Client: The site I want to cover poses a mixed chemical problem. A greasy ridge of leucine, proline and isoleucine lies beside loops rich in exposed backbone, with glutamine, threonine, histidine and arginine side chains around them. A binder has to bury oil in one place and satisfy polar groups in another. The target is a glycosyltransferase 2-like domain-containing protein, possibly one domain of it, and the binder is a nanobody.

Target sequence: MKDMPDVIVLRPNHRSSVAYAWNCCLREAWDRGADSALIVNNDIVFQPRAYENLLEVCREHPEYGIVSMAELPDDIPKFHGTTIVPGARFSAFLERRFIWDRVGGFDTRFRPAYWEDADFLRRSRDAGIPVGLTIRAACVHAHFGSTPGVIGRVRRDLYYRRNRRRYASKWGDDRR

Starting nanobody: EVQLVESGGGLVQAGGSLRLSCVASGIDVEYSIMAWYRQPPGNERDWVATIAGDETYYADSVKGRFTVSRDNAKNTLYLQMNSLEPEDTATYYCWDLQNGIWGQGTLVTVSS

Predicted complex (target, then binder):
């Protein structure tokens, strides 16, 4: 397991995507011989004991290809009596090398963001590799983060719709 | 061994108030992520409120009416419920999210 204090910032030759950035970080971890890597988006703050609790959950579930932290408060309603549920939140997540070896990295055609997560999760499910979201390890967005303005929200909505269509085309879901 | 014991439930008229308590042992509520959930008759448990560190979070249905808090010296979690409505009728449970431990619940009945 990589320690958290080092941040590797990768600058691609072309406009990057979230998928590309995550893949660069994961490849670097694998090249350094890691069996797992914790990926954290830059605006995330951990709640108390989040890191050590995540590691405990990972030890308890060696079959999971990904274990992700729950993001407060949005993910709280998903937990009805268990501390782990199927699914993922790609704010802060631990990925094991073996899921990369089985299904590959994130599909970088989903740029700049959105639907790369759904695509990866579908490939994981098709490969029979469970992933989990745990409330035992929780995080929040930084308090100083701002809501995108009207133009920023419109731009994000356009990316979302375009990449939804790309996903549907890739998987044949836009045909009956 | 972790134990959570809820109390303070009862029958109350619409518009009234109640304060629920959850006494914890085997954990330290100051450093825990603690929540209140409720189970209306014949329904699933629904999230009500969470306290994590210095932050509190609320379901939309209770915002402005309910307040979650804790007393670290008594190792006790509280839920102050104001402006109660008949829809708030449920068994209320205290939950330690990090250990997955529930209390036994305390029944709140709000009459019209």
């Amino acid at each position: 397991m990589k320690d958290m204090p080092d941040v590797i910032v990768l600058r691609p030759n072309h406009r990057s995507s979230v998928a590309y950035a995550w893949n660069c970080c994961l490849r670097e971890a694998w090249d350094r011989g890691a069996d797992s890597a914790l990926i954290v988006n830059n605006d995330i703050v951990f709640q108390p004991r989040a890191y050590e609790n995540l590691l405990e959950v990972c030890r308890e579930h060696p079959e999971y290809g990904i274990v992700s932290m729950a993001e407060l408060p949005d993910d709280i309603p998903k937990f009805h009596g268990t501390t782990i549920v199927p699914g993922a939140r790609f704010s802060a997540f631990l990925e094991r090398r073996f899921i990369w070896d089985r299904v590959g990295g994130f599909d970088t055609r989903f740029r700049p963001a959105y639907w790369e997560d759904a695509d990866f999760l579908r490939r994981s499910r098709d490969a029979g590799i469970p992933v989990g979201l745990t409330i035992r390890a929780a995080c929040v967005h930084a308090h100083f983060g701002s809501t995108p303005g009207v133009i920023g929200r419109v731009r994000r909505d356009l990316y979302y719709r375009r990449n939804r269509r790309r996903y549907a085309s890739k998987w044949g879901d836009d045909r009956r | 061994e972790v134990q959570l014991v809820e109390s303070g439930g009862g029958l109350v008229q619409a518009g009234g108030s109640l304060r629920l308590s959850c006494v914890a042992s085997g954990i330290d509520v100051e450093y825990s992520i603690m929540a209140w959930y409720r189970q209306p008759p014949g329904n699933e448990r629904d999230w009500v409120a969470t306290i994590a560190g210095d932050e509190t979070y609320y379901a939309d249905s209770v915002k402005g009416r309910f307040t979650v808090s804790r007393d670290n010296a008594k190792n006790t979690l509280y839920l102050q419920m104001n402006s109660l409505e008949p829809e708030d009728t449920a068994t209320y449970y205290c939950w330690d999210l990090q250990n997955g431990i529930w209390g036994q619940g305390t029944l709140v009945t709000v009459s019209s």

What holds the two together at the outset?

Consultant: First, a caution: the structures and outcomes here are all computed by a structure prediction model, and no experiment has tested them. Residues are counted straight along each chain, not by an antibody numbering scheme.

In the starting model, the binder's Trp47 and Thr50 rest on the target's Ile76, with Trp47 also covering Pro77. Binder Tyr57 covers Leu72 and Pro73. Tyr37 hydrogen-bonds to the backbone of Ile76 and Phe79, and Arg45 uses its own backbone to reach His80. From the third loop, Trp95 lies against Phe79, Gly81 and Thr82, Leu97 against Ile135, and Gln98 bonds to the backbone of Pro48 while its own backbone bonds to Arg136. Nearby, Trp102 covers Gly81. This is the first parent sequence.

Client: Take I33W in the first loop, Y57L in the second and Q98H in the third. Is this a gain-of-affinity candidate?

Consultant: No, it is predicted to reduce affinity, and by a wide margin. The model no longer places the binder with confidence, so no new contacts can be read for Trp33, Leu57 or His98. In the parent, Ile33 only brushes target Ile135 and Ala138, whereas Tyr57 and Gln98 both make firm contacts. The three changes can't be separated. The parent stays.

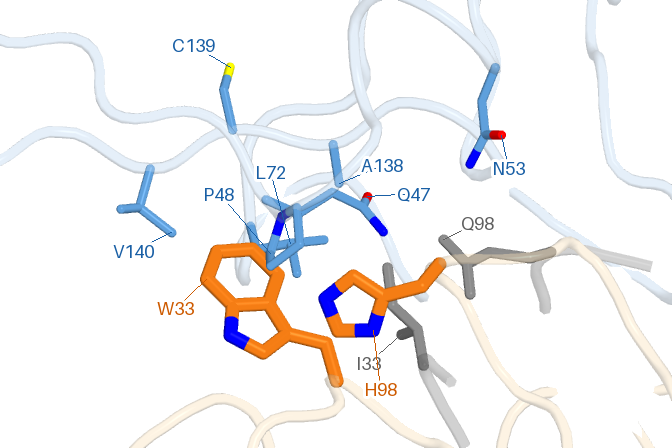
Close-up of I33W and Q98H, old side chains gray and new ones orange, with target residues including Gln47, Pro48, Leu72 and Ala138 in blue. The close-ups each come from a single predicted structure, whose polar contacts are dashed; the text counts only contacts that most of the models share.

Client: Predict the outcome of Y31S with Q98L on complex formation.

Consultant: Predicted to leave complex formation unaffected. Tyr31, in the first loop, has no steady contact, and Ser31 merely grazes target Pro48. Leu98 gives up both hydrogen bonds made by Gln98 and is left with light touches on Pro48, Asn53, Ile135 and Arg136. Trp95 also loses Gly81. The contacts don't explain why this costs nothing. The parent is unchanged.

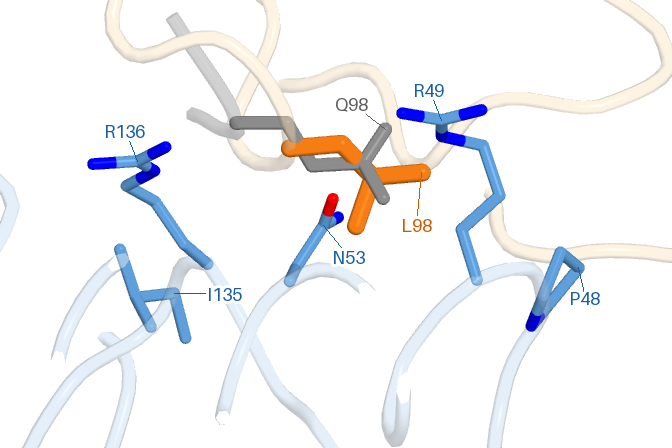
Close-up of Q98L with target residues Pro48, Arg49, Asn53, Ile135 and Arg136.

Client: Does combining Y31N, Y57F and L97I help or hurt?

Consultant: It helps, according to the predictions. Phe57 covers the same Leu72 and Pro73 as Tyr57 did, and Ile97 still sits on Ile135. Asn31 gains only a light touch on Pro48. One inference is that the ring at 57 matters more than its hydroxyl, though the three substitutions are not separated. All three carry forward into a new parent sequence.

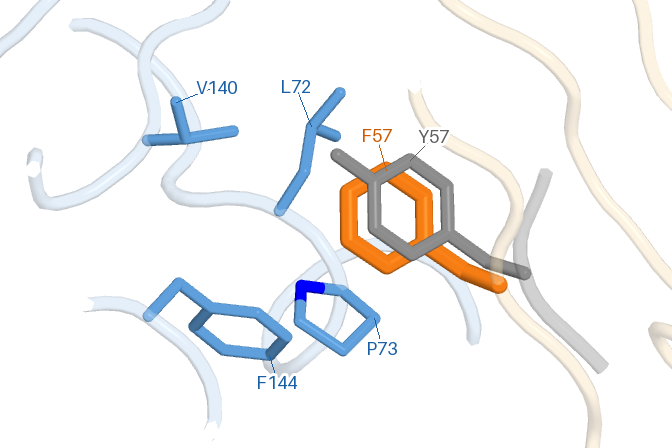
Close-up of Y57F with target residues Leu72, Pro73, Val140 and Phe144.

Client: On that parent, does the G53R, G100D variant represent an improvement in binding?

Consultant: No; predicted binding is neither better nor worse. In the second loop, Gly53 barely meets target Gln47, while Arg53 lies against Pro48. In the third, Gly100 only grazes Thr83, and Asp100 settles firmly against it. Two added contacts bring no predicted gain, and the contacts don't say why. The parent stays.

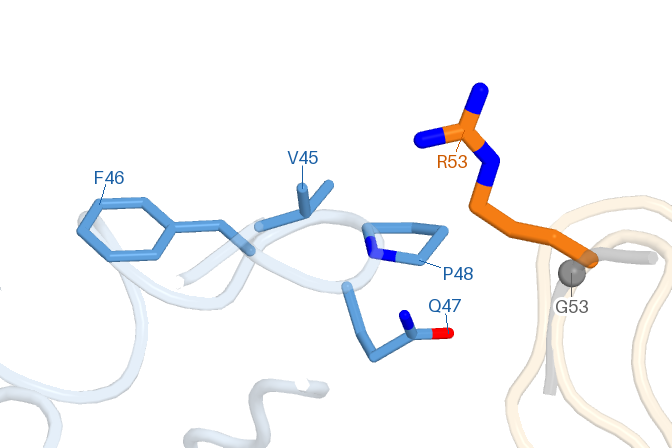
Close-up of G53R with target residues Val45, Phe46, Gln47 and Pro48.

Client: In what direction would F57E plus G100H move binding?

Consultant: Downward, in the predictions. Glu57 loses Leu72, keeps Pro73 and picks up Ile76. His100 does gain a hydrogen bond to Thr83, but Ile33 lets go of Gln47. A likely reason is that a charged side chain suits the greasy Leu72 and Pro73 patch poorly, though the pair was changed together. The parent stays.

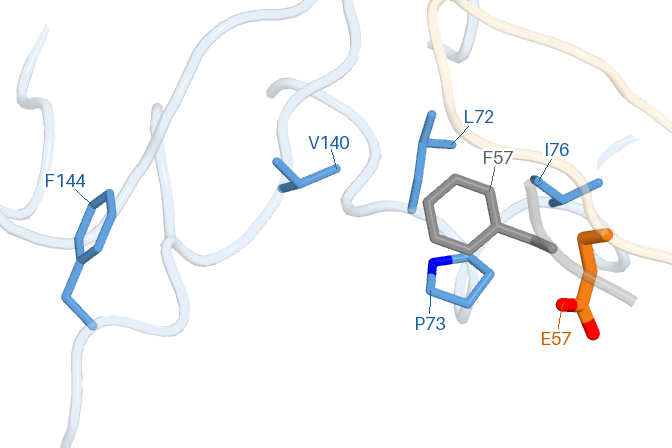
Close-up of F57E with target residues Leu72, Pro73, Ile76, Val140 and Phe144.

Client: Is I33S, on its own, a gain-of-affinity substitution?

Consultant: No, it is predicted to reduce affinity. Ile33 rests on target Gln47 in this parent; the smaller Ser33 just touches Pro48. Gln98 also loses its bond to the Pro48 backbone. The loss of bulk probably leaves this spot underfilled. Ile33 remains in the parent.

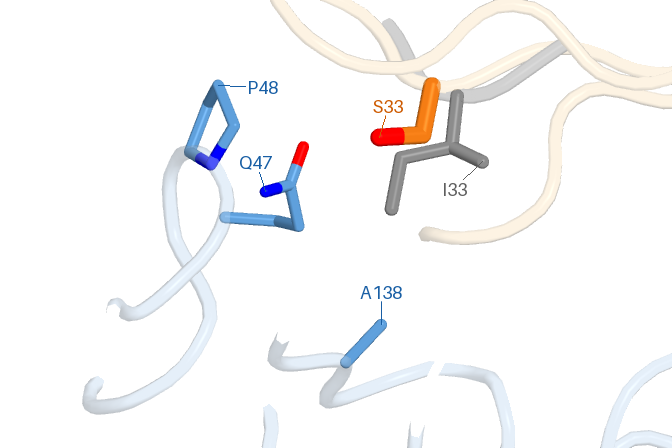
Close-up of I33S with target residues Gln47, Pro48 and Ala138.

Client: Predict the outcome of F57T with I97G on complex formation.

Consultant: Complex formation is predicted to be disfavoured. Thr57 holds Pro73 but not Leu72, and Gly97 has no side chain to set against Ile135. Arg45 loses its backbone bond to His80, and Gln98 its bond to the Pro48 backbone. Both changes remove greasy surface, which may be the cause, but their shares are unknown. The parent stays.

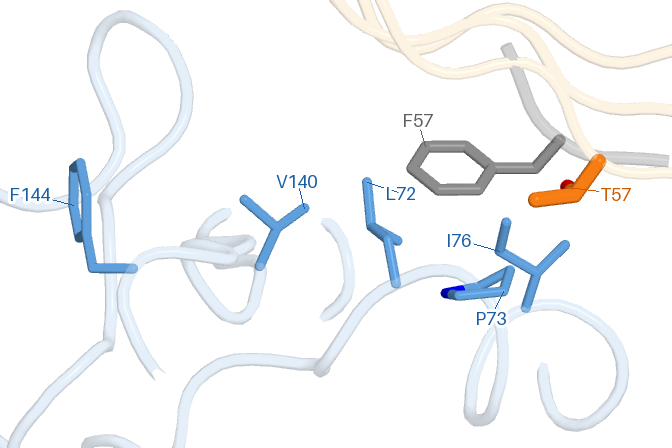
Close-up of F57T with target residues Leu72, Pro73, Ile76, Val140 and Phe144.

Client: Does I33D with G53I help or hurt?

Consultant: It hurts badly, in the predictions. The model finds no reliable placement for the complex, so neither Asp33 nor Ile53 has contacts to interpret. Asp33 puts a charge where a greasy side chain had rested on Gln47, which may contribute, but Ile53 could equally be involved. The parent stays.

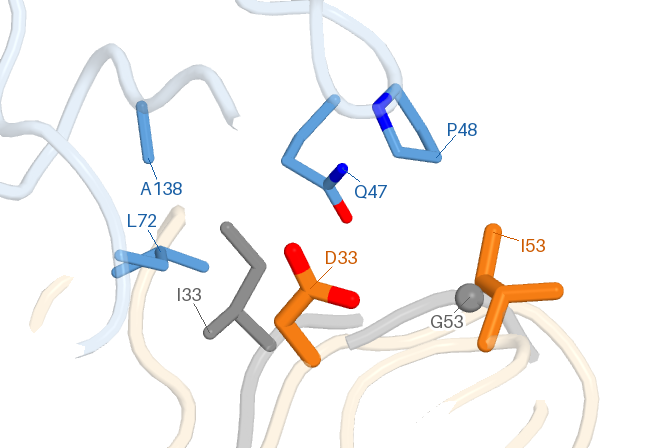
Close-up of I33D and G53I with target residues Gln47, Pro48, Leu72 and Ala138.

Client: Does the A52S, G100D variant represent an improvement?

Consultant: Yes, a predicted improvement. In the second loop, Ala52 only skims Gln47 and Leu72, whereas Ser52 hydrogen-bonds to Gln47. Asp100 again lies against Thr83. A polar partner for Gln47 is a plausible reason, since G100D brought no gain when paired with G53R, but neither change is tested alone. Both enter the new parent sequence.

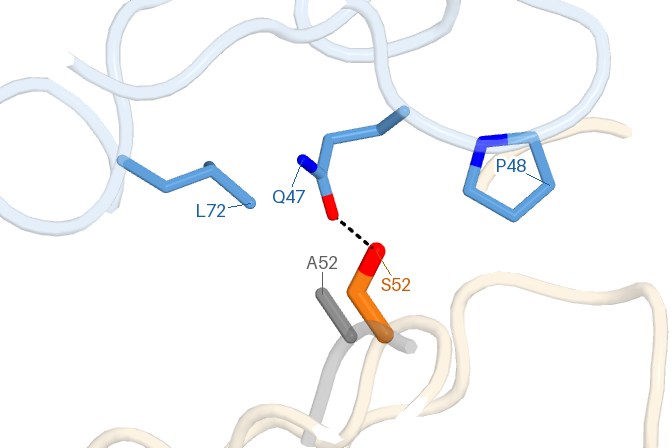
Close-up of A52S with target residues Gln47, Pro48 and Leu72.

Client: In what direction would N31F, S52R and Q98Y together move binding?

Consultant: Downward, by prediction. Asn31 had a backbone bond to target Arg49; Phe31 has no steady contact. Arg52 keeps the bond to Gln47 and adds packing there. Tyr98 holds Pro48 but loses Arg49, Asn53 and Arg136. Elsewhere, Tyr37 gains Ile76 and Glu44 gains His80, while Phe57 loses Leu72 and Trp95 loses Thr82. The polar losses around 31 and 98 may outweigh the gains. The parent stays.

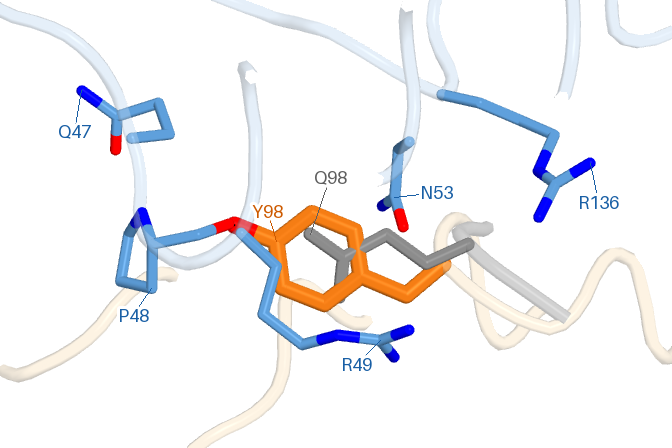
Close-up of Q98Y with target residues Gln47, Pro48, Arg49, Asn53 and Arg136.

Client: Is the set G53S, E55R and F57L a gain-of-affinity candidate?

Consultant: No, it is predicted to reduce affinity greatly. Ser53 gains a hydrogen bond to Gln47. Arg55 trades faint touches on Gln47 and Val140 for one on Pro73, and Leu57 shifts from Leu72 and Pro73 to Ile76. Losing the flat aromatic ring from the ridge is a plausible cause, but all three changes came together. The parent stays.

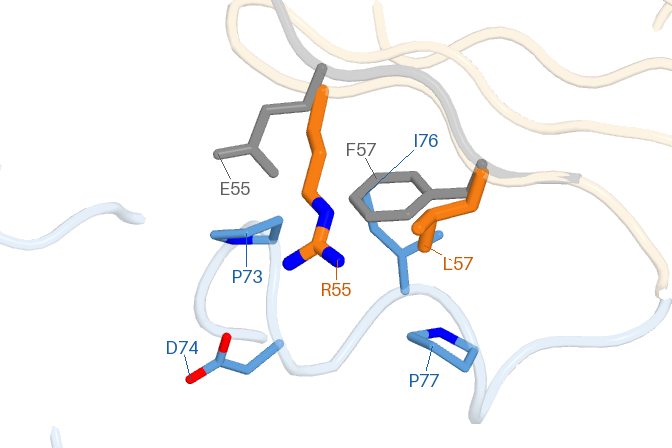
Close-up of F57L and E55R, the old binder laid onto the new pose, with target residues Pro73, Asp74, Ile76 and Pro77.

Client: Predict the outcome of Q98K alone on complex formation.

Consultant: Complex formation is predicted to be disfavoured. In this parent, Gln98 bonds to Arg49 and the Pro48 backbone, packs against Asn53, and bonds to Arg136 through its own backbone. Lys98 keeps Asn53 and that backbone bond, and forms a salt bridge with target Glu56, but loses Pro48 and Arg49. Ile97 gains contact with Arg136. Positive charge near Arg136 probably offsets some of the benefit. The parent stays.

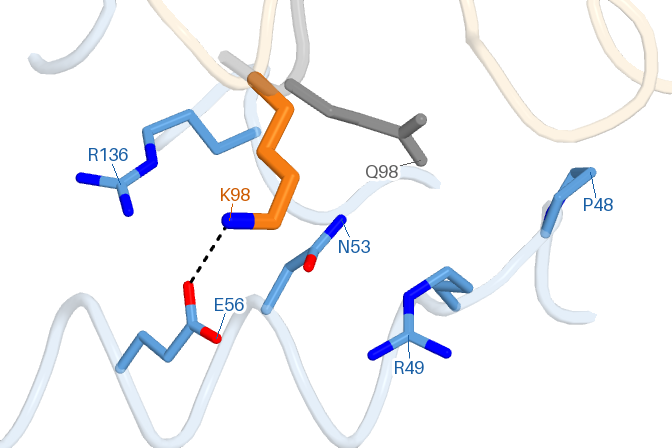
Close-up of Q98K with target residues Pro48, Arg49, Asn53, Glu56 and Arg136.

Client: And Q98T alone: does it help or hurt?

Consultant: It helps, by a large predicted margin. Thr98 gives up the side-chain bonds of Gln98 but rests on Arg49, while its backbone now bonds to both Asn53 and Arg136. Glu44 gains His80, and Trp95 loses Thr82. The shorter side chain may let the loop's backbone sit closer to the target. Thr98 joins the parent sequence.

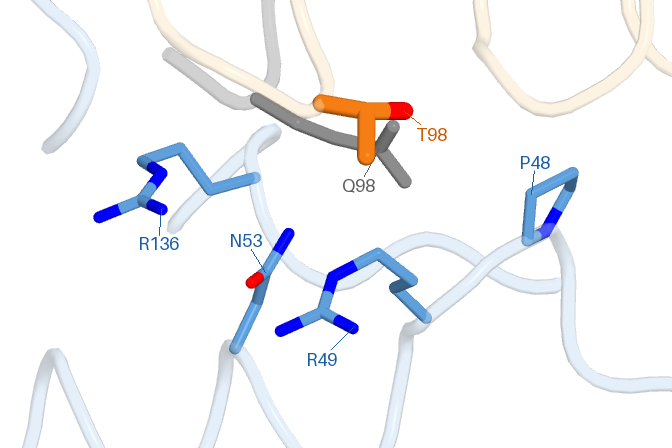
Close-up of Q98T with target residues Pro48, Arg49, Asn53 and Arg136.

Client: Does the T50S, S52P, D100E variant represent an improvement?

Consultant: No, a large predicted regression. Ser50 barely reaches Ile76, and Pro52 swaps the Gln47 bond for contact with Leu72. Glu100 bonds to Thr83 and also meets Arg136. Meanwhile Glu44 loses His80, Phe57 loses Leu72 and Thr98 loses Arg49. Proline's inability to replace serine's polar contact may matter, but the three effects are not separated. The parent stays.

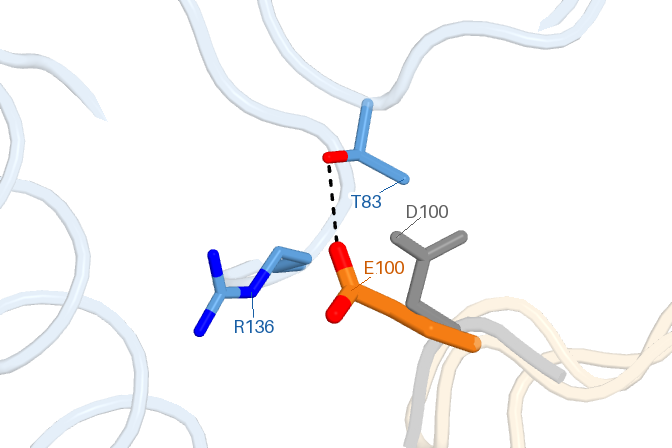
Close-up of D100E with target residues Thr83 and Arg136.

Client: In what direction would T98N move binding?

Consultant: Downward, by prediction. Asn98 still rests on Arg49, keeps the backbone bond to Arg136 and gains a side-chain bond to the Pro48 backbone. Trp95 regains Thr82. What disappears is the backbone bond to Asn53, which may be what counts. Thr98 stays in the parent.

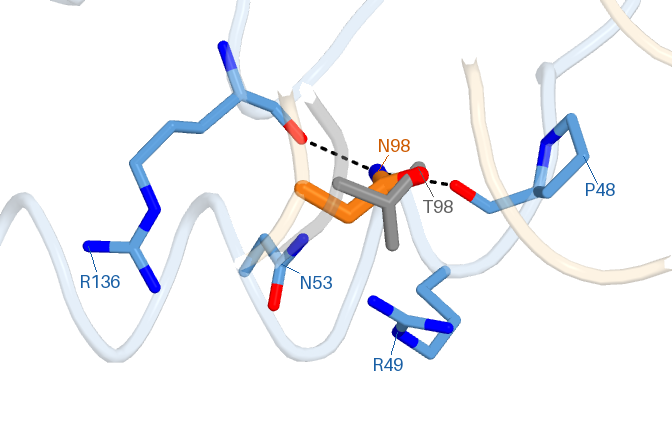
Close-up of T98N with target residues Pro48, Arg49, Asn53 and Arg136.

Client: Is N31D with I33W and T98I a gain-of-affinity candidate?

Consultant: No, it is predicted to reduce affinity by a wide margin. Asp31 loses the light touch on Pro48. Trp33 reaches more of the target, namely Gln47, Leu72 and Ala138, and Ile98 keeps Arg49 but loses both backbone bonds. Tyr37 gains the Ile76 backbone and Trp95 gains Ile135. Extra greasy contact evidently doesn't make up for what is lost, though no single change can be blamed. The parent stays.

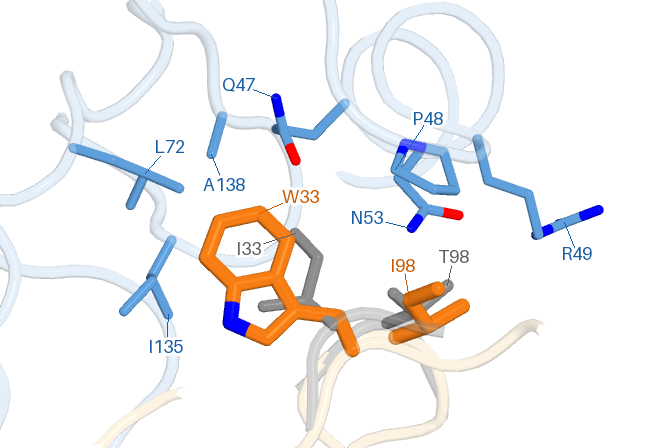
Close-up of I33W and T98I with target residues including Gln47, Arg49, Asn53, Leu72 and Ala138.

Client: Which sequence comes out on top overall?

Consultant: The parent that took in Q98T. Against the starting nanobody it carries Y31N, A52S, Y57F, L97I, Q98T and G100D, and its predicted binding is far better.

Best design: EVQLVESGGGLVQAGGSLRLSCVASGIDVENSIMAWYRQPPGNERDWVATISGDETFYADSVKGRFTVSRDNAKNTLYLQMNSLEPEDTATYYCWDITNDIWGQGTLVTVSS

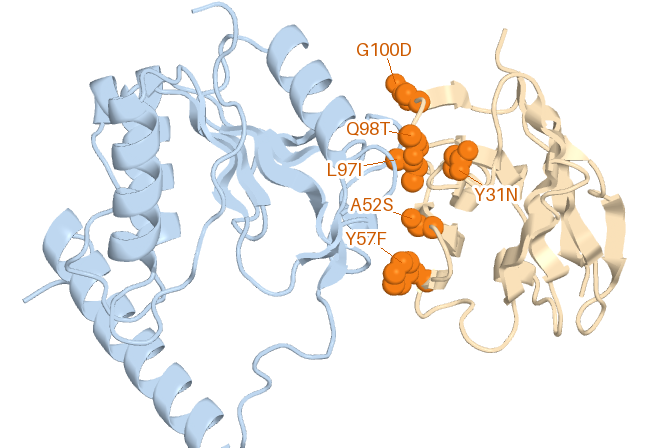
The whole final complex, target pale blue and binder pale orange, with the side chains that differ from the start as orange spheres.

Client: What, then, does this target want from a binder?

Consultant: The predictions favor an aromatic side chain at 57, over Leu72 and Pro73. Phe serves in the best design, while Leu, Glu and Thr all appear in weaker candidates, always with other changes. Trp47 and Thr50 cover Ile76, and Ile97 covers Ile135; keep these greasy contacts.

At 33, keep a mid-sized greasy residue. Ser alone is predicted to be worse, and Trp and Asp appear only in candidates that fare far worse. At 52, a small polar Ser suits Gln47; Arg and Pro came in losing combinations.

Position 98 has the clearest evidence. Thr is strongly favored over Gln, and Lys and Asn each fall short when tested alone. Look for a short side chain that lets the backbone bond to both Asn53 and Arg136, and avoid adding positive charge there. At 100, Asp against Thr83 is compatible with the best design, but its own contribution is unproven.

Finally, don't judge a substitution by the number of contacts it adds. Several candidates gain contacts and are still predicted to bind no better, or worse.